# Fitting a helical minibinder to an acidic, aromatic surface

A surface that mixes carboxylates with aromatic rings poses an awkward chemical problem. Its charges give up water reluctantly, its rings invite nonpolar company, and its tyrosines offer both a flat face and a hydroxyl. Our target, a post-transcriptional regulator from Bacillota (possibly one domain of it), presents such a surface to a 75-residue minibinder with three helices.

The target sequence: MTKEEIWEMTLPRYLRNDIEAYVKGVEENSSLLDCLWGEVYGSINSALYSYVISDEQARFLRKKYLGINLEDDEHVD

The starting binder: SLAKKFKRDFRIVGKKLLDSKKRSGSDPEVIERSLKVLGSHYANLKRKGKDRLSEEEKEEVFNVYLENVEKILSQ

Predicted structure:
Amino acid sequence: MTKEEIWEMTLPRYLRNDIEAYVKGVEENSSLLDCLWGEVYGSINSALYSYVISDEQARFLRKKYLGINLEDDEHVD
Amino acid sequence: SLAKKFKRDFRIVGKKLLDSKKRSGSDPEVIERSLKVLGSHYANLKRKGKDRLSEEEKEEVFNVYLENVEKILSQ
């Protein structure tokens, strides 16, 4: 296992659950895939705004699972 | 600012859900789940912003949430 995969096992259950549902949705070609995507995005932000993960960690998860890059939250306008 | 981050969050999720609605041909299941996703996002951001946003900023976030709901419900 990679260092990132080990760290991911320490994430809050609600976030891990949403990631698992999204990954399963990708594998199964779910018709609700974009909704599952949105749920992961929301759960990442929940962890971020509660200070459970850092900005760097949130960017890592967004890139890995959602395929997006956002600027640092400190650079938003 | 936190309010701008929250509004950006809604625009990102809202765009994704609107694109999904269009690709699905306005499938009622996609619409229903999309509204649930938007509502859950709003509830979470409302909670995280309760003591960190001004009343004006809270209204701005709510209005962006409503804009996204209206787009999902419109033809």

All structures and binding changes here are computed predictions, with nothing measured at the bench. Each round makes one or more swaps in the binder and compares the result with the incumbent, the best design so far.

## Along the first helix

Round 1 tries S1R+K5H. The binder's Ser1 has no lasting contact with the target, while Lys5 rests against target Asp73 and Val76. Introduce the pair and what you get is a decline in predicted binding, so the starting design stays.

Arg1 only grazes target Asp77. His5 lies along target Glu74, His75 and Val76, hydrogen bonding to the His75 backbone, and binder Arg8 moves its salt bridge from Asp73 to Glu74. These contacts with the target's tail do not explain the decline, and neither swap can be blamed alone.

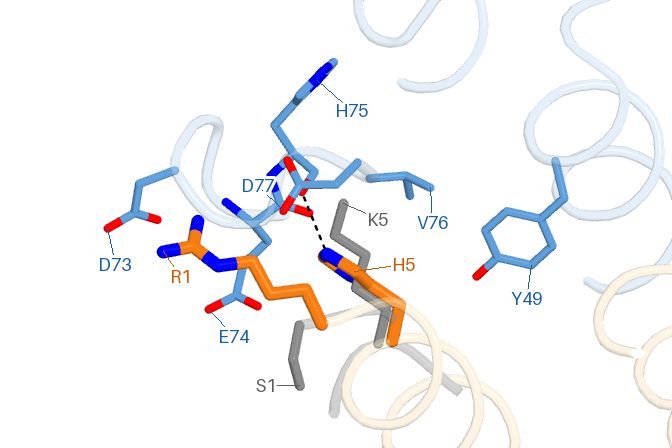
S1R+K5H, with old side chains in gray, new ones in orange, and target residues Tyr49 and Asp73 through Asp77 in blue. Throughout, dashed lines are the polar contacts of just the one model drawn; a bond that most other predictions lack is treated as absent in the text.

Round 2 makes K16R. Binder Lys16 lies against target Trp37 and forms a salt bridge with Asp34. The binder carrying this swap is predicted to outperform the incumbent, and K16R is carried forward.

Arg16 keeps the same partners, so any explanation must be inferred. Its flat guanidinium group can offer a carboxylate good hydrogen bond geometry and also sits comfortably beside an indole ring.

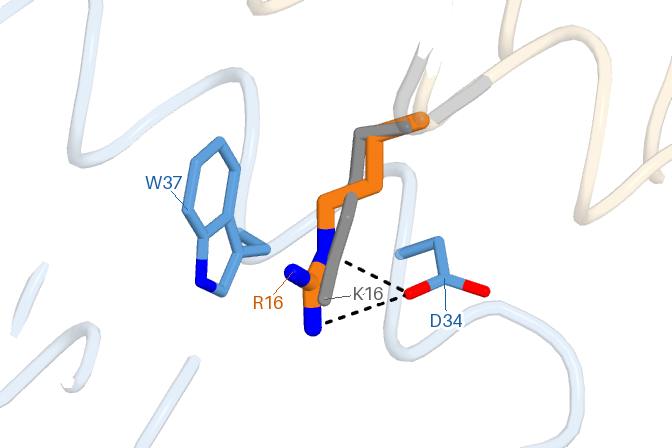
K16R beside target Asp34 and Trp37.

Round 3 tests D9E. Binder Asp9 touches target Tyr41 and hydrogen bonds to Tyr41, Asn45 and Tyr49. In the modelled complex, this is an affinity-reducing change, and Asp9 stays.

Glu9 still touches Tyr41 and bonds to Asn45, but the hydrogen bonds to the tyrosines disappear. Elsewhere, contacts with target Leu70, Ser46 and Ser50 are lost. Since the charge is unchanged, the likely problem is reach: an extra methylene moves the carboxylate out of register with its partners.

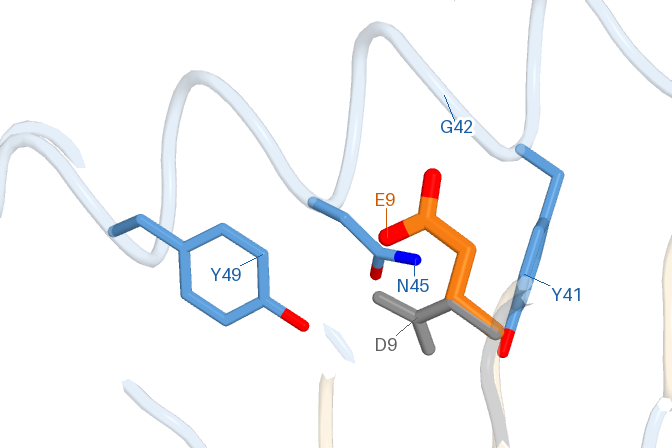
D9E among target Tyr41, Gly42, Asn45 and Tyr49.

## The second helix and the scaffold

Round 4 combines H41Q+F62T. Binder His41 leans on target Tyr41, while Phe62, in the binder's third helix, makes no persistent target contact. Predicted binding after the pair is stronger, and both swaps join the incumbent.

Neither Gln41 nor Thr62 holds a contact with the target, so the interface offers no clear explanation. The helices may settle differently, but we cannot tell which swap matters.

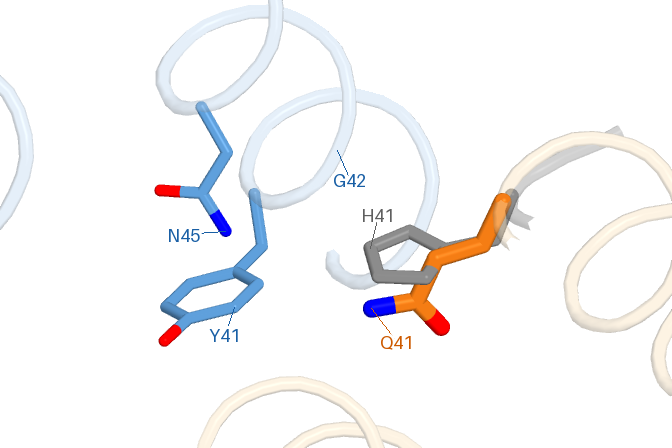
H41Q near target Tyr41, Gly42 and Asn45.

Round 5 makes S34A, where binder Ser34 just brushes target Cys35. The mutant's computed binding is diminished, and serine is retained.

Ala34 brushes Cys35 just as lightly, while binder Ile12 loses touch with target Leu70. The local contacts do not reveal why removing the hydroxyl should matter.

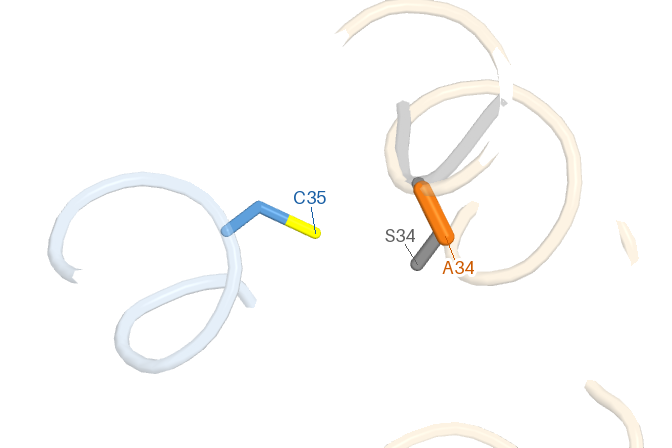
S34A next to target Cys35.

Round 6 tries R33Y. Binder Arg33 rests on target Cys35 and forms a salt bridge with Glu39. Predicted affinity after the swap is essentially unchanged, so the incumbent stands.

Tyr33 spreads across target Leu32, Cys35, Leu36 and Glu39, and hydrogen bonds to Glu39. Broader packing and a neutral hydrogen bond plausibly make up for the lost ion pair.

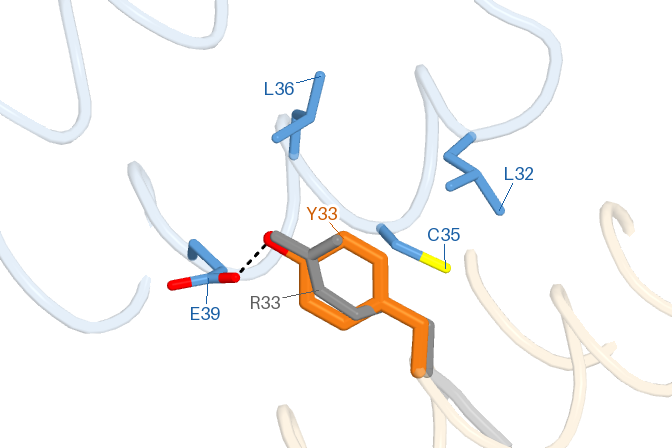
R33Y with target Leu32, Cys35, Leu36 and Glu39.

Round 7 tests K48I. Binder Lys48 lies against target Tyr49 and Ser50. Introduce isoleucine and you get an improvement in predicted binding, so K48I is carried forward.

Ile48 contacts target Ser46 and Tyr49. Binder Lys5 now reaches Tyr49 too, and Asp9 nestles against target Asn45 and Tyr49. On the other side of the ledger, binder Ile12 leaves target Leu70, and binder Asn44 loses a hydrogen bond to Ser46. A compact hydrocarbon probably suits the tyrosine ring better than a flexible, charged chain does.

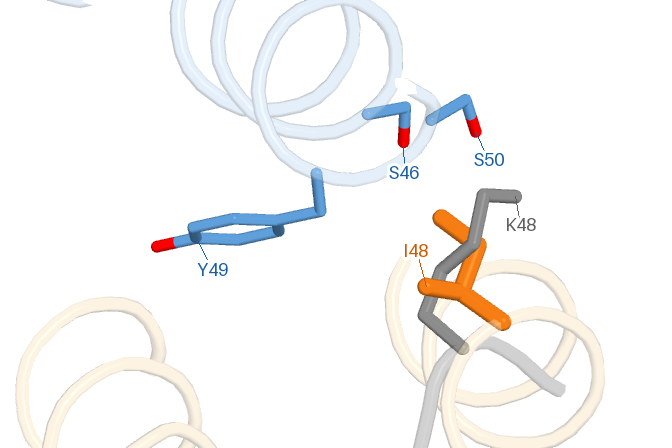
K48I beside target Ser46, Tyr49 and Ser50.

## The middle of the site and its margins

Round 8 makes V37K. Binder Val37 sits against target Cys35, Gly38 and Glu39. The lysine variant is predicted to underperform the incumbent by a wide margin and is set aside.

Lys37 keeps only the Glu39 contact, and binder Arg33 replaces Glu29 against target Leu32. Glycine leaves a shallow hollow on a helix, and valine probably fits the one at Gly38. A nearby carboxylate appears insufficient to compensate for putting a long, charged chain there.

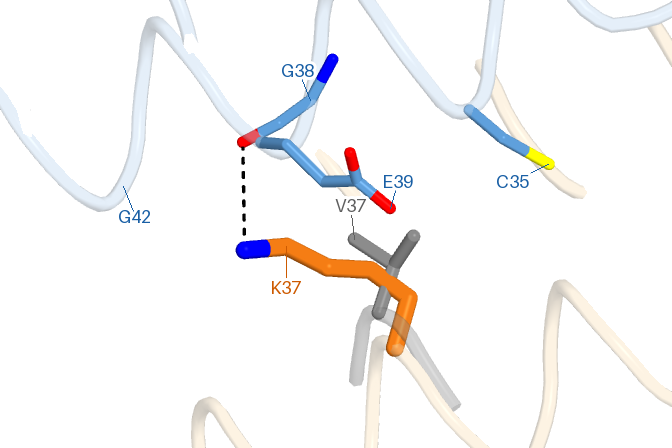
V37K opposite target Cys35, Gly38, Glu39 and Gly42.

Round 9 pairs D9M+S20Y. Binder Asp9 hydrogen bonds to target Tyr41, Asn45 and Tyr49, and binder Ser20 touches target Asp34. For the modelled complex, this is a strongly affinity-reducing change, and neither swap is kept.

Met9 touches target Tyr41, Gly42 and Asn45 without hydrogen bonding, and binder Leu45 parts from Tyr49. Tyr20 bonds to the backbone of target Ser31 and Leu32, and binder Arg8 to that of Asp72. Losing the aspartate's network would be a reason consistent with round 3, but the bulky tyrosine may carry its own cost.

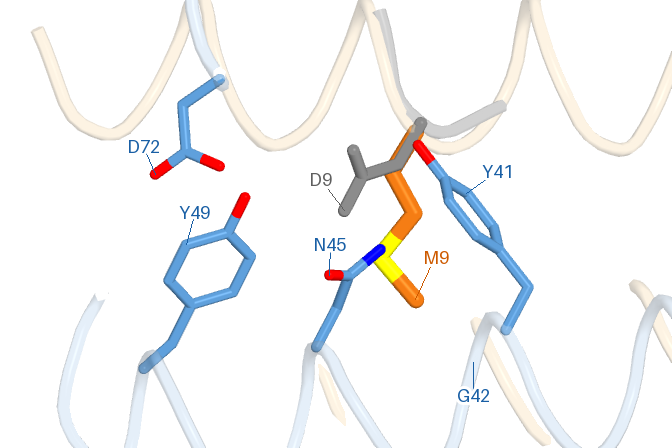
D9M with target Tyr41, Gly42, Asn45, Tyr49 and Asp72.

Round 10 tries S1G at the binder's amino terminus, where serine has no regular target partner. Expected binding after the swap is about the same, and Ser1 stays.

Gly1 finds no partner either, as one might expect of a free chain end.

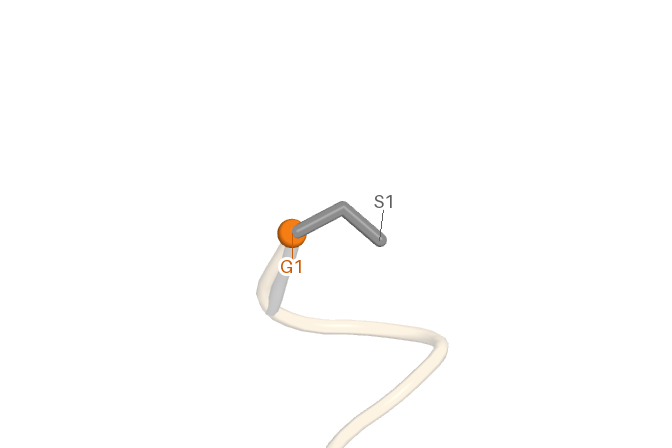
S1G, with no target residue near enough to draw.

Round 11 makes L45F, where binder Leu45 rests on target Tyr49. The mutant's predicted binding is roughly preserved, and the incumbent keeps leucine.

Phe45 makes no sustained target contact, and binder Asp9 fits less closely against Tyr49. Meanwhile, binder Lys5 reaches target Val76, and binder Arg8 pairs with target Asp73 while approaching the like charge of target Arg62. These gains and losses may cancel.

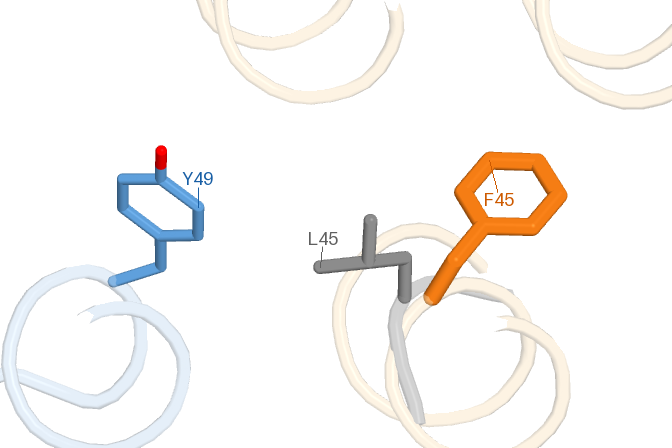
L45F near target Tyr49.

Round 12 tests V37Y, again replacing the valine that meets target Cys35, Gly38 and Glu39. Computed affinity is sharply reduced, so Val37 remains.

Tyr37 touches Gly38 and Glu39 and hydrogen bonds to the Gly38 backbone, but it gives up Cys35. Binder Asn44 gains a hydrogen bond to target Ser46, and binder Arg33 reaches target Leu32. Lysine and tyrosine differ greatly in chemistry, yet both outsize valine, which suggests that space is the constraint.

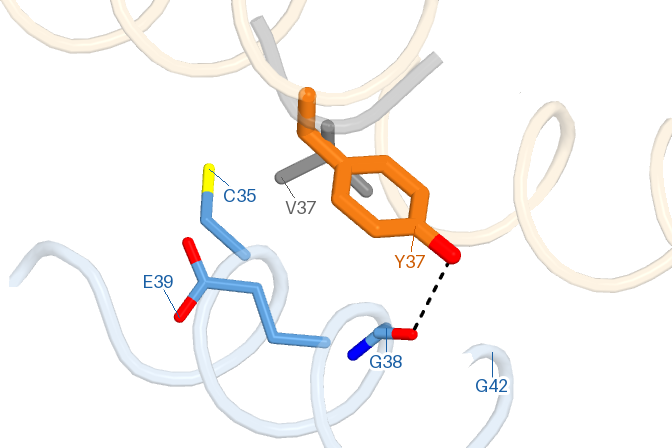
V37Y facing target Cys35, Gly38, Glu39 and Gly42.

Round 13 combines L17R+L45V. Binder Leu17 contacts target Cys35, and binder Leu45 contacts target Tyr49. Introduce both swaps and you get a steep decline in predicted binding, so both leucines stay.

The variant cannot be placed reliably on the target, leaving no new contacts to interpret. Arginine may force a charge into a snug spot, and valine may fall short of Tyr49, but their effects cannot be separated.

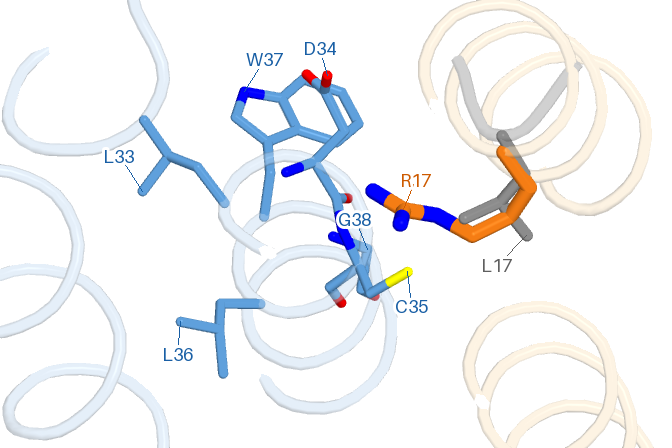
L17R laid onto the earlier design's pose, alongside target Leu33 through Gly38.

## Around the target's Tyr49 and Trp37

Round 14 tries K5R. In the incumbent, Lys5 lies against target Tyr49. The binder carrying arginine roughly matches the incumbent in predicted binding and is not adopted.

Arg5 keeps Tyr49, touches target Asp73 and forms a salt bridge with Asp55. Binder Arg8 also pairs with Asp73, and Ile12 regains target Leu70. Exposed salt bridges often barely repay the cost of displacing water and ordering side chains, which may be the case here.

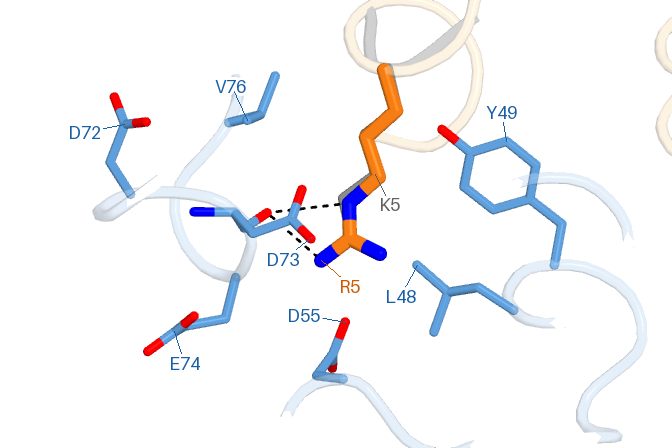
K5R with nearby target residues, including Tyr49, Asp55 and Asp73.

Round 15 makes K5Y, replacing the same lysine beside target Tyr49. In the modelled complex, this is close to an affinity-neutral change, and Lys5 stays.

Tyr5 simply maintains the contact with Tyr49. Lysine, arginine and tyrosine all serve about equally, suggesting that this position does not depend on charge.

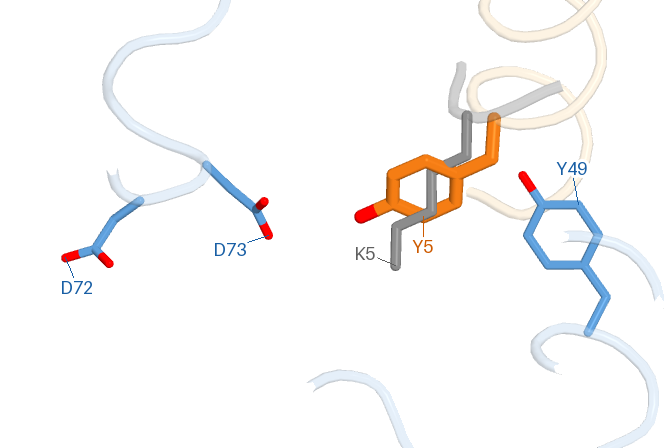
K5Y near target Tyr49, Asp72 and Asp73.

Round 16 pairs K5Q+R16N. Binder Lys5 touches target Tyr49, while binder Arg16 lies against target Trp37 and forms a salt bridge with Asp34. Predicted binding after the pair is much weaker, and the incumbent holds.

Gln5 retains Tyr49. Asn16 touches Trp37 and hydrogen bonds to the Asp34 backbone, but the salt bridge is gone. That loss is a plausible cause, given the tolerance of position 5 in rounds 14 and 15, although neither swap is tested alone.

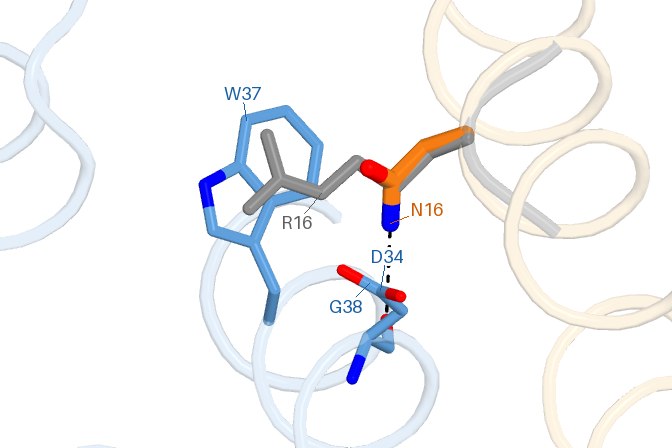
R16N beside target Asp34, Trp37 and Gly38.

Round 17 tests I48H, where binder Ile48 meets target Ser46 and Tyr49. The mutant's computed binding is diminished, and isoleucine is retained.

His48 contacts target Tyr49 and Ser50, just as lysine does. The close packing that binder Lys5 and Asp9 gain in round 7 disappears, while binder Lys5 and Arg8 pick up target Asp73 and Leu70, respectively. Both polar residues trail isoleucine, supporting the inference that an aliphatic group helps the binder settle around Tyr49.

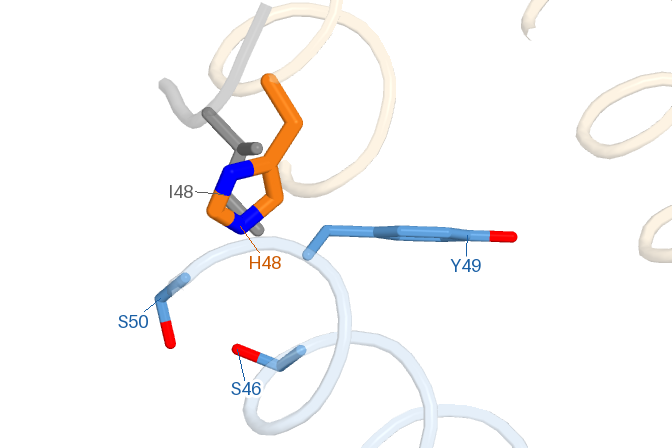
I48H with target Ser46, Tyr49 and Ser50.

Round 18 makes R16F, replacing the arginine that pairs with target Asp34 and flanks Trp37. Predicted affinity is greatly reduced, and Arg16 stays.

Phe16 touches both target residues but cannot form a salt bridge. Binder Ile12 loses Trp37 and binder Asp9 loosens against target Asn45, although binder Arg8 gains an ion pair with target Asp73. Taken with lysine, arginine and asparagine, this result suggests that position 16 needs a positive charge as well as contact.

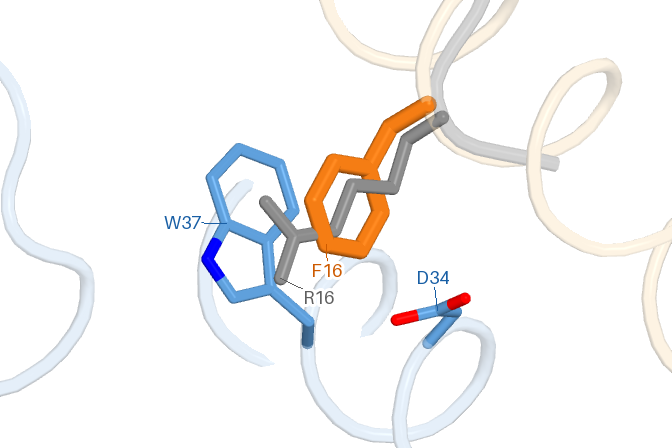
R16F next to target Asp34 and Trp37.

## What this target wants from a binder

The best design overall carries K16R+H41Q+K48I+F62T. Its predicted binding is far better than that of the start, and its interface is modelled with confidence.

Its sequence: SLAKKFKRDFRIVGKRLLDSKKRSGSDPEVIERSLKVLGSQYANLKRIGKDRLSEEEKEEVTNVYLENVEKILSQ

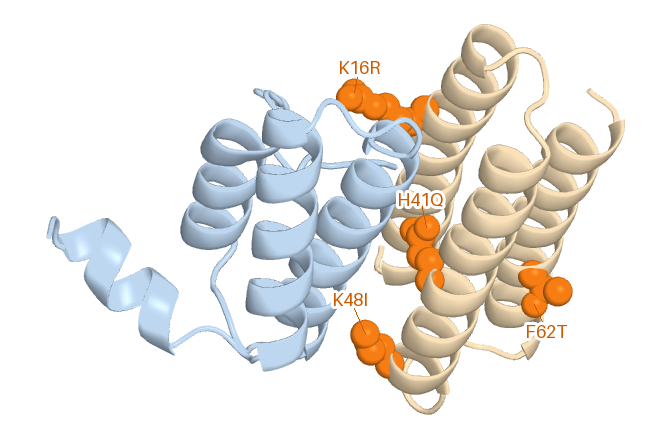
The whole final complex, with the target in pale blue, the binder in pale orange, and side chains that differ from the start as orange spheres.

The predictions favor well-placed polar anchors on the binder's first helix. Position 16 does best with arginine, which pairs with target Asp34 beside Trp37. Position 9 does best with aspartate, whose short reach suits target Tyr41, Asn45 and Tyr49. Around them, binder Arg23 and Arg33 pair with target Asp34 and Glu39, though tyrosine serves about as well at position 33.

The predictions also favor compact nonpolar side chains on the binder: valine at 37 over target Gly38, and isoleucine at 48 against target Tyr49. Keeping binder Leu17 against target Cys35 is prudent, and Gln41 with Thr62 is favored as a pair, but both conclusions rest on combined swaps. Binder Ser34 is preferred to alanine for no evident reason.

The changes to avoid, by these predictions, are enlarging position 37, removing the charge at 16, lengthening the acid at 9 and putting a polar side chain at 48. The single swaps tried at binder positions 1, 5 and 45 make little difference, even when they add salt bridges. At this site, modelled binding seems to depend more on the size and charge of a few side chains than on extra contacts around the edge.